# Shaping a minibinder against a GNAT family N-acetyltransferase

The target is a GNAT family N-acetyltransferase from Microbacteriaceae, or possibly one domain of it. Enzymes of this family typically transfer an acetyl group from acetyl-CoA to an amine. The site combines a largely hydrophobic helical surface with neighbouring strands and charged loops.

Target sequence: MQAKSWGELTTDELYSFVKLRTDVFFVEQKVDEEELDNRDQEPGTRHYWITDATGCAAYIRVLVNDQPEHLDARHIIGRVVVRADRRGEGLAQLLLAQALIDFAGHAMVLHAQVYVAPLYAKFGFVEFGEPFDEATIMHIGMYRQADS

The starting binder is a 64-residue minibinder with two helices joined by a loop: KKEIEELLKFFKKGRKSFQEFVYDEWKKAKKKGKGFSDEMLDLTGEIDDAFIDIIEWLRKELKK

This is the structural model for those sequences.
Amino acid sequence: MQAKSWGELTTDELYSFVKLRTDVFFVEQKVDEEELDNRDQEPGTRHYWITDATGCAAYIRVLVNDQPEHLDARHIIGRVVVRADRRGEGLAQLLLAQALIDFAGHAMVLHAQVYVAPLYAKFGFVEFGEPFDEATIMHIGMYRQADS
Amino acid sequence: KKEIEELLKFFKKGRKSFQEFVYDEWKKAKKKGKGFSDEMLDLTGEIDDAFIDIIEWLRKELKK
């Protein structure tokens, strides 16, 4: 497992997880949102991924906003993705667990596809707001308070 | 071609309905103070992946 900010990445590492993100979100799922949103290079952004013999197998990103999205949460988990042949092995959960350790002093938010909400709830995330449709997929905001 | 388009529409709607069903079942469990088991999380994830695979296969058929 690797955890790095933009300035710590090699070009091979960057290409590897961007390839995974675009393969899943653009090619497989046909998400029509901007994948490269100019936030990967922000100094507060953290990139978490797992590599195997064929490349990046799983990835998540943690952003930091100037303003909280919900309550005190300035940190946002997103771009949660696992390569199709590596799904069902708990790789996303390993990355999520590590990010929650690293950011234990900070409240966090994410926008979950609704069928994934039960997974995030096991990590202490609680729903907020109303479900919303994004690209024909229903989502719900979820919030986790900082560890004491 | 038209038939493939109708199948694609059917499975896209089916995926959305499945996701909402999972969410509704989870909310019922949560009201009882329970969550989903690891087995239930794995199963629901596998079913959504199967929907993705079917939808992608139909999109490829549409391009032929």
């Amino acid at each position: 497992m690797q955890a790095k900010s933009w300035g710590e990445l090699t070009t091979d590492e960057l290409y590897s997880f961007v390839k995974l993100r675009t393969d899943v979100f653009f090619v497989e799922q046909k998400v029509d949102e901007e994948e490269l949103d100019n936030r990967d290079q922000e100094p507060g952004t953290r990139h978490y991924w797992i590599t195997d013999a064929t490349g990046c197998a799983a990835y998540i990103r943690v952003l930091v906003n100037d303003q909280p999205e919900h309550l005190d949460a300035r940190h946002i988990i997103g771009r949660v993705v696992v390569r199709a042949d590596r799904r069902g092995e708990g790789l996303a959960q390993l990355l999520l667990a590590q990010a929650l350790i690293d950011f234990a002093g900070h409240a966090m938010v994410l926008h979950a596809q609704v069928y994934v909400a039960p997974l995030y709830a096991k990590f202490g995330f609680v729903e907020f707001g109303e479900p919303f449709d994004e690209a024909t997929i229903m989502h719900i905001g979820m919030y986790r308070q900082a560890d004491s | 071609k038209k038939e493939i388009e109708e199948l694609l529409k059917f499975f896209k709607k089916g995926r959305k309905s499945f996701q909402e069903f999972v969410y509704d079942e989870w909310k019922k469990a949560k009201k009882k103070g329970k969550g989903f088991s690891d087995e239930m999380l794995d199963l629901t994830g596998e079913i959504d992946d199967a929907f993705i695979d079917i939808i992608e296969w139909l999109r490829k058929e549409l391009k032929k």

All structures and effects of mutations described here are computational predictions, and none has been measured. Each mutant is compared with the template, the best design up to that point.

At the outset, binder helix 1 lays Q19, V22, Y23 and W26 along the target's surface from V114 to A121. Helix 2 meets the target's P118 and L119 through L41, and its Y115 through D48. Salt bridges line the rim.

## The target's P118 patch and charged rim

With E20T, L41Q, E56W and R59P in place, the binder plausibly binds far worse. L41 rests against the target's P118, L119 and K122, whereas polar glutamine keeps only L119. T20 mostly withdraws from the target's M138, although W56 reaches its V27 and E28. P59 gives up the target's K30 and may also distort helix 2, since proline lacks a backbone hydrogen-bond donor.

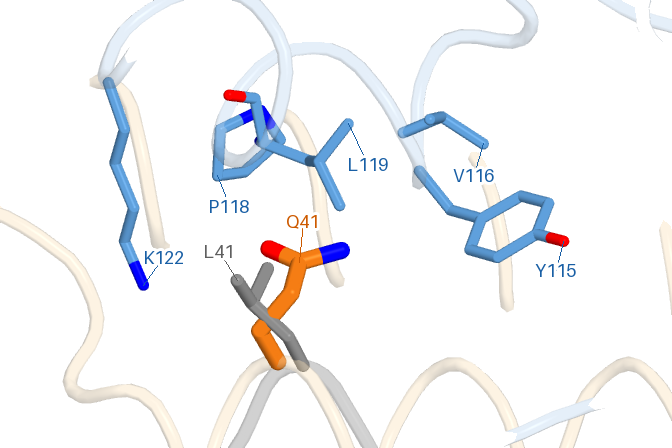
L41Q beside target Y115, P118, L119 and K122, with the old side chain gray, the new one orange and the target's residues blue. Each close-up shows one of several predicted models, with close polar atoms joined by dashes; some don't hold up in repeat predictions, and the text doesn't count them.

The mutant carrying K16Q, K30V, L41M and D49E is predicted to underperform the template by a wide margin. M41 preserves leucine's contacts, but the binder's K16, K30 and D49 lose their salt bridges to the target's D133, E127 and R87, respectively. Even E49, which keeps its negative charge, merely leans on R87. Weaker charge pairing is a reasonable explanation.

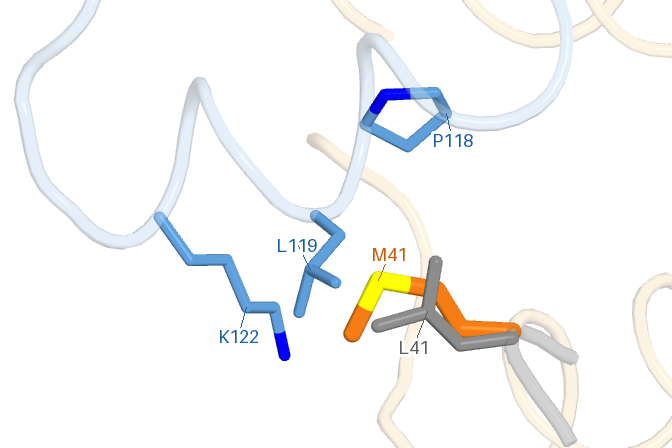
L41M beside target P118, L119 and K122.

## Around the target's V114 and Y115

With K16Q, Y23T and R59E, the modelled binder falls far behind the template. It has no reliable placement, so only the old contacts offer clues. The binder's Y23 covers the target's V114 and A117 and hydrogen-bonds to E127, a span too long for threonine. The other mutations remove positive charges, including the partner of the target's D133.

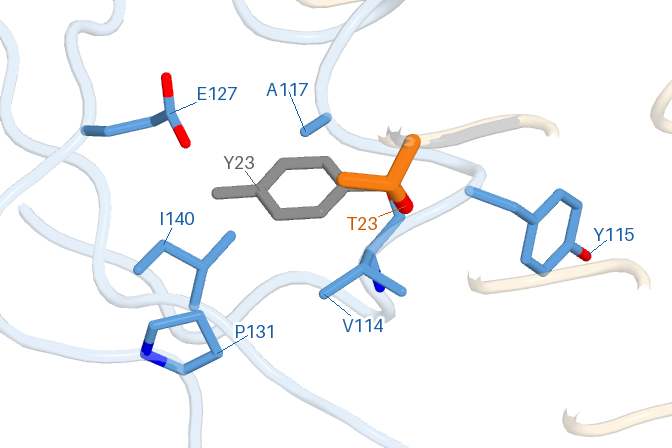
Y23T laid onto the template's pose, near target V114, A117 and E127.

Q19M, L41S and D48S are expected to weaken binding sharply. The binding geometry becomes uncertain. In the template, Q19 hydrogen-bonds to the target's Q113 and D48 to its Y115. Methionine is a poor substitute for that polar chemistry, and serine is probably too short to replace either D48 or the hydrophobic bulk of L41.

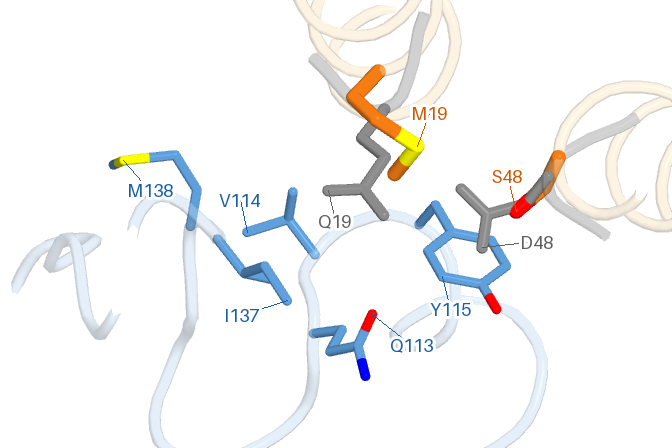
Q19M and D48S laid onto the template's pose, near target Q113, V114 and Y115.

For E20V, Y23V, W26M and S37Y, predicted affinity drops steeply. No dependable complex emerges. Both Y23 and W26 lose their rings, which normally cover the target's V114, A117, P118 and A121. That is a likely cost, although valine also replaces the glutamate lying on the target's M138, and tyrosine adds bulk near its K122.

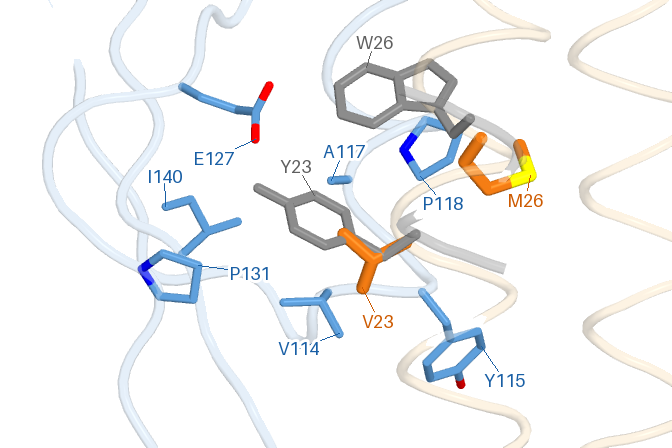
Y23V and W26M laid onto the template's pose, near target V114, A117, P118 and E127.

Q19N, Y23W, D38E and L41M amount to a large predicted setback. Each mutation conserves chemical character, yet the binder's position is left unresolved. Tryptophan may crowd the target's V114 and A117, and longer E38 may misalign the salt bridge to its K122. Similar chemistry does not guarantee similar fit, but no single mutation can be blamed here.

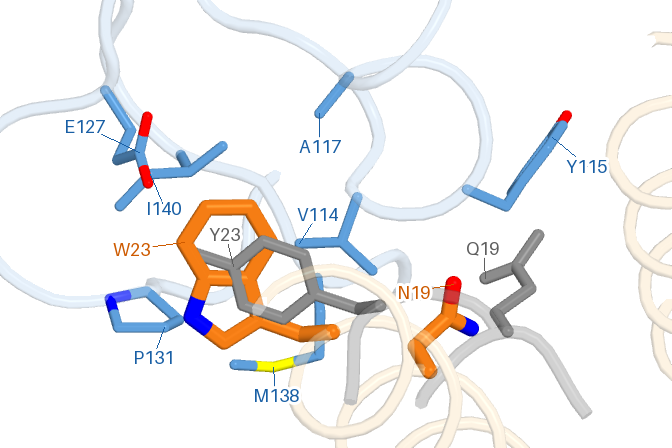
Y23W and Q19N near target V114, Y115, A117 and M138.

Given Q19M, K30H and E56M, the binder plausibly binds much more weakly. Its placement is again doubtful. Methionine removes the amide that Q19 offers the target's Q113, and histidine, shorter than lysine and usually neutral, is unlikely to sustain the salt bridge to E127. The binder's E56 has little contact to lose.

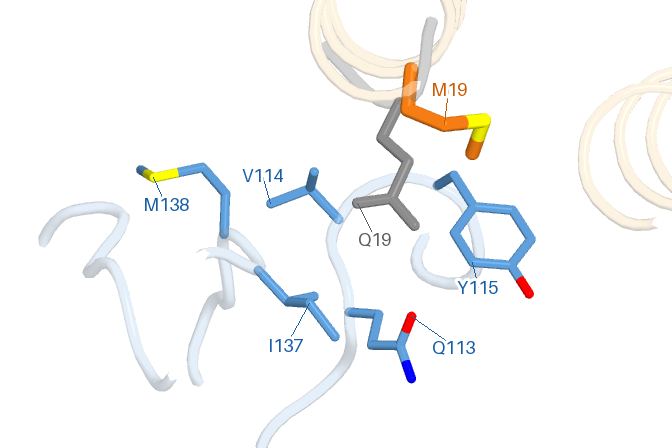
Q19M laid onto the template's pose, near target Q113, Y115 and M138.

The mutant with R15K, T44R and D48E is predicted to bind far less well than the template. There is no trustworthy arrangement to inspect. The binder's R15 and T44 only graze the target, but a long arginine at 44 could crowd the target's Y115, while the extra methylene of E48 could displace the hydrogen bond to that same tyrosine.

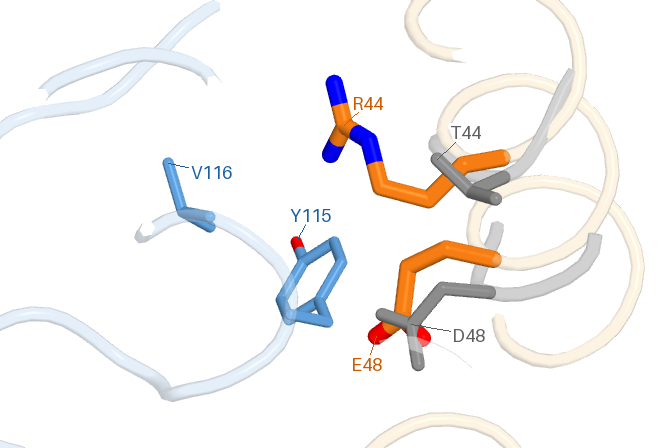
D48E and T44R near target Y115 and V116.

## The target's P118, M138 and E28 surfaces

With L41I alone, the binder appears in the model to outbind the template. Isoleucine meets the same target residues as leucine, P118, L119 and K122, so the contacts do not explain the gain. Branching closer to the backbone may suit this patch better. L41I is carried forward.

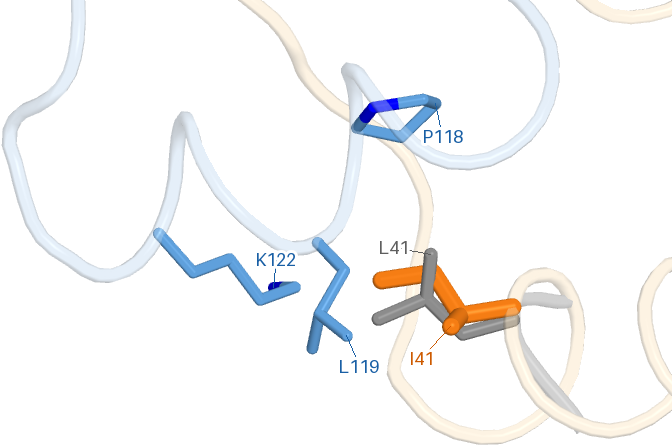
L41I against target P118, L119 and K122.

Q19N, E20L, I52T and E56V are expected to improve binding. N19 stays on the target's Y115, L20 on M138 and T52 on E28. V56 now rests against E28 too, replacing a glutamate that hardly reached it and may have been repelled by it. Elsewhere, the binder's K27 replaces Y23 as a partner of the target's E127, and K16 loses its salt bridge to D133. The credit cannot be divided, and all four mutations enter the template.

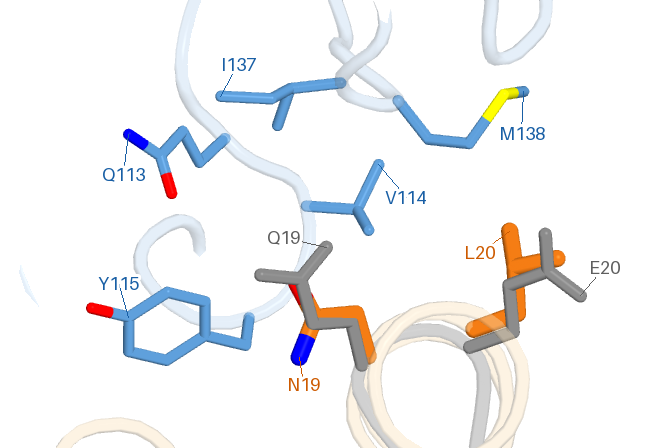
Q19N and E20L near target Q113, Y115 and M138.

N19M lowers predicted affinity dramatically. Methionine keeps the contact with the target's Y115 and adds Q113 and I137, while the binder's K16 regains its salt bridge to D133. These richer contacts do not account for the loss. Position 19 may prefer a compact polar amide, and the template keeps asparagine.

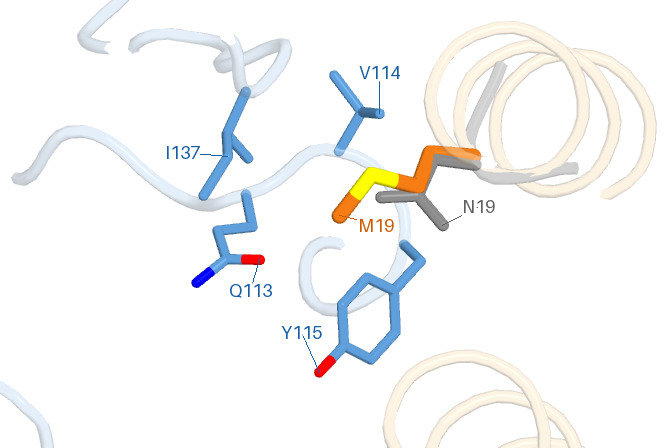
N19M among target Q113, V114, Y115 and I137.

E46D, T52V and V56T add up to a neutral change in the prediction. Binder position 46 has no lasting target contact with either acid. V52 meets the target's E28 as threonine did, while T56 only brushes it. Valine and threonine have similar shapes, which may explain the tolerance. The template is unchanged.

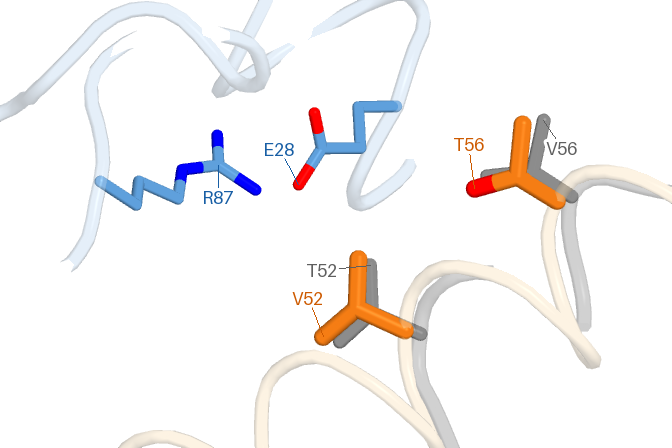
T52V and V56T near target E28 and R87.

With W26L as its only mutation, the binder plausibly binds far worse. It no longer settles convincingly on the site. Tryptophan's broad indole ring spans the target's A117, P118, A121 and E127. Leucine is hydrophobic too, but probably covers too little of this surface, as may the methionine tried earlier.

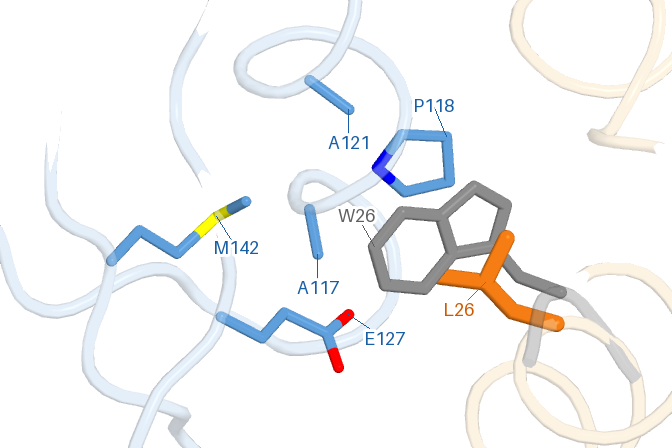
W26L near target A117, P118, A121 and E127.

## From the target's Y115 to its K30

Carrying D48V, D49N and R59Y, the mutant is predicted to underperform the template. V48 still touches the target's Y115 but cannot hydrogen-bond to it. Y59 stays against the target's K30 but loses arginine's hydrogen bond to the backbone of E28. Position 49 only skims the target's R87 before and after, so the missing hydrogen bonds are the likelier cause.

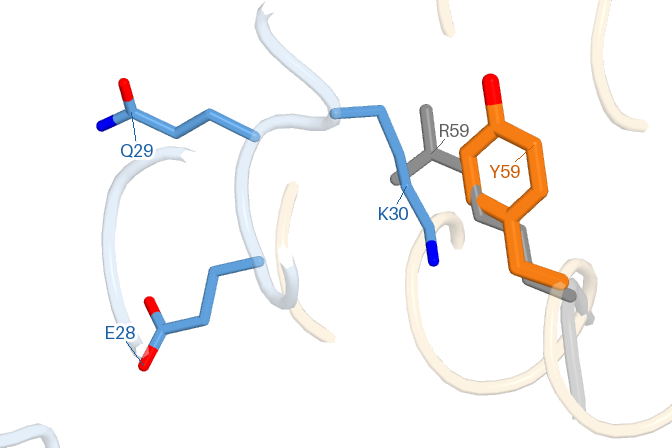
R59Y beside target E28, Q29 and K30.

With K16R, Y23F, I41L and R59K, the binder appears to fall well below the template in modelled binding. R16, F23 and L41 keep their predecessors' contacts, although I41L undoes an earlier gain. K59 loses both the target's K30 and the hydrogen bond to the E28 backbone, and the binder's D48 loses its bond to Y115. These losses may add up, so the role of Y23's hydroxyl remains unclear.

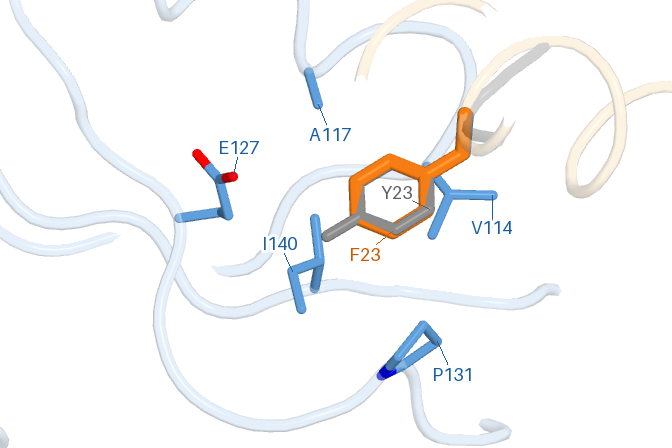
Y23F among target V114, A117, E127, P131 and I140.

L20E, D48Y and T52V are expected to strengthen binding. Y48 lies against the target's Y115 and reaches Q113 with a hydrogen bond, combining aromatic surface with a polar tip. E20 and V52 retain the contacts with the target's M138 and E28. The binder's N19 now hydrogen-bonds to the backbone of the target's V114, Y115 and M138, while Y23 leaves P131 and I140. D48Y is an appealing explanation but is not tested alone. All three mutations join the template.

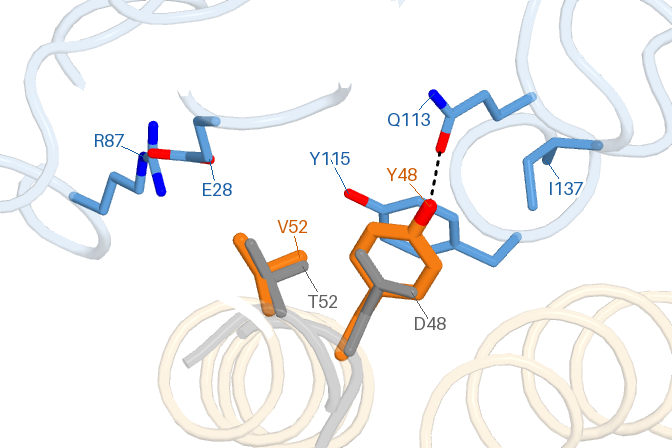
D48Y and T52V with target Q113, Y115 and E28.

For E5R, N19R, D24K and Y48N, predicted affinity worsens. Binder positions 5 and 24 remain off the interface. R19 still touches the target's Y115 but forfeits asparagine's backbone hydrogen bonds, and N48 bonds to Y115 instead of reaching Q113. A new salt bridge from the binder's K27 to the target's E127 apparently does not compensate.

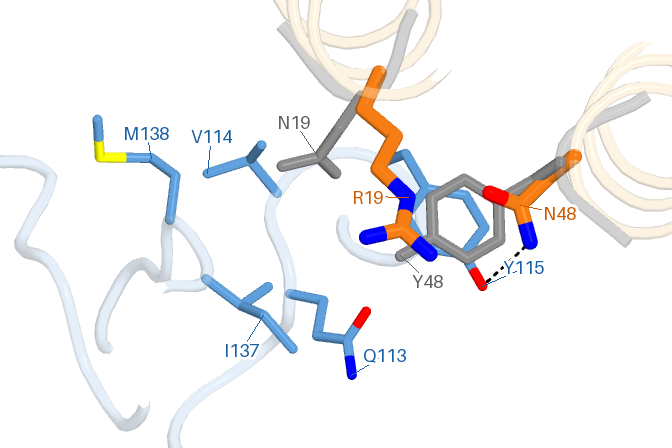
N19R and Y48N near target Q113, V114, Y115 and M138.

V56T by itself is a neutral change in the computed comparison. Threonine makes only glancing contact with the target's E28, where valine rests against it, suggesting that this contact contributes little. The template keeps valine.

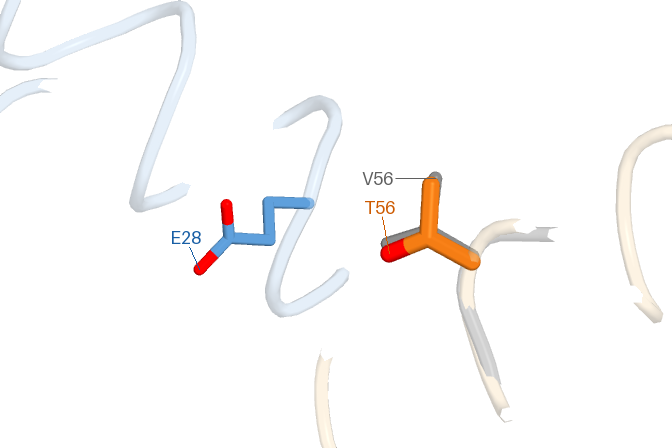
V56T beside target E28.

With D24N, V56T and W57F, the binder plausibly binds considerably worse. V56T is neutral alone, which points toward the other mutations, yet neither position 24 nor 57 holds a persistent target contact. The binder's F36 does lose its backbone hydrogen bond to the target's K122. An indirect effect on the binder's fold is possible, but the contacts leave the cause open.

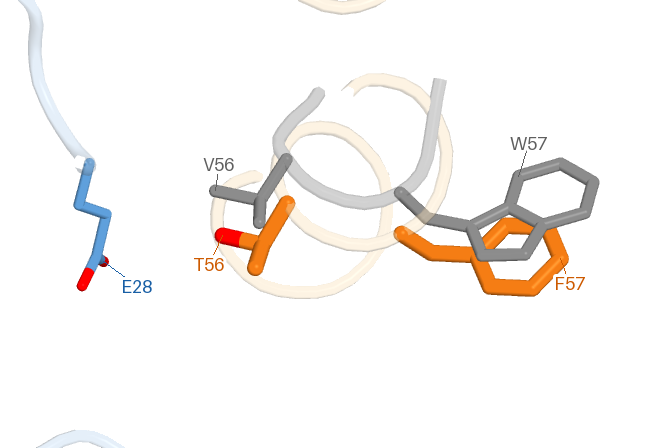
V56T and W57F near target E28.

## The interface as a whole

The best design is the template produced by L20E, D48Y and T52V. It differs from the start by Q19N, L41I, D48Y, I52V and E56V, and is predicted to bind far better, with a confidently modelled interface.

Final sequence: KKEIEELLKFFKKGRKSFNEFVYDEWKKAKKKGKGFSDEMIDLTGEIYDAFVDIIVWLRKELKK

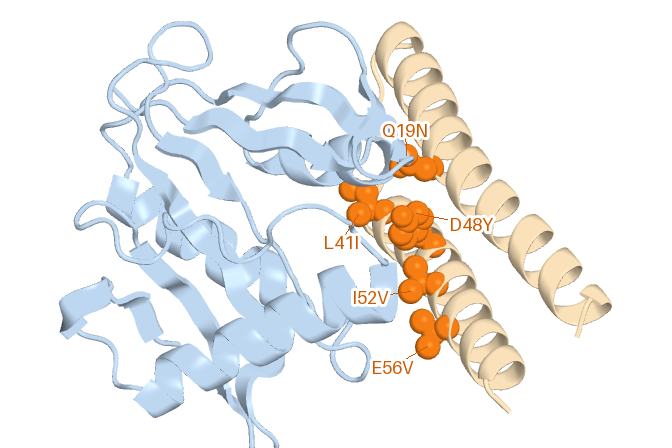
The final complex, with the target pale blue, the binder pale orange and the side chains that differ from the start as orange spheres.

The predictions favor a binder that covers the target's surface from V114 to K122 with closely fitted side chains. Single mutations give the firmest guidance: tryptophan over leucine at binder position 26, isoleucine over leucine at 41, and asparagine over methionine at 19, where the short amide can hydrogen-bond to the target's backbone.

Combined mutations, with less certainty, favor tyrosine at 23 over the target's V114 and A117, tyrosine at 48 against its Y115 and Q113, and arginine at 59 reaching its E28 backbone. The best design also keeps salt bridges from the binder's K30 and D38 to the target's E127 and K122. Binder positions 52 and 56 appear to accept either valine or threonine.

The predictions argue against shrinking the aromatic residues of helix 1, putting long side chains at 19, placing polar ones at 41, or stripping hydrogen-bonding groups from 48. They also caution against changing the binder's D24 and W57 together, even though both lie outside the interface.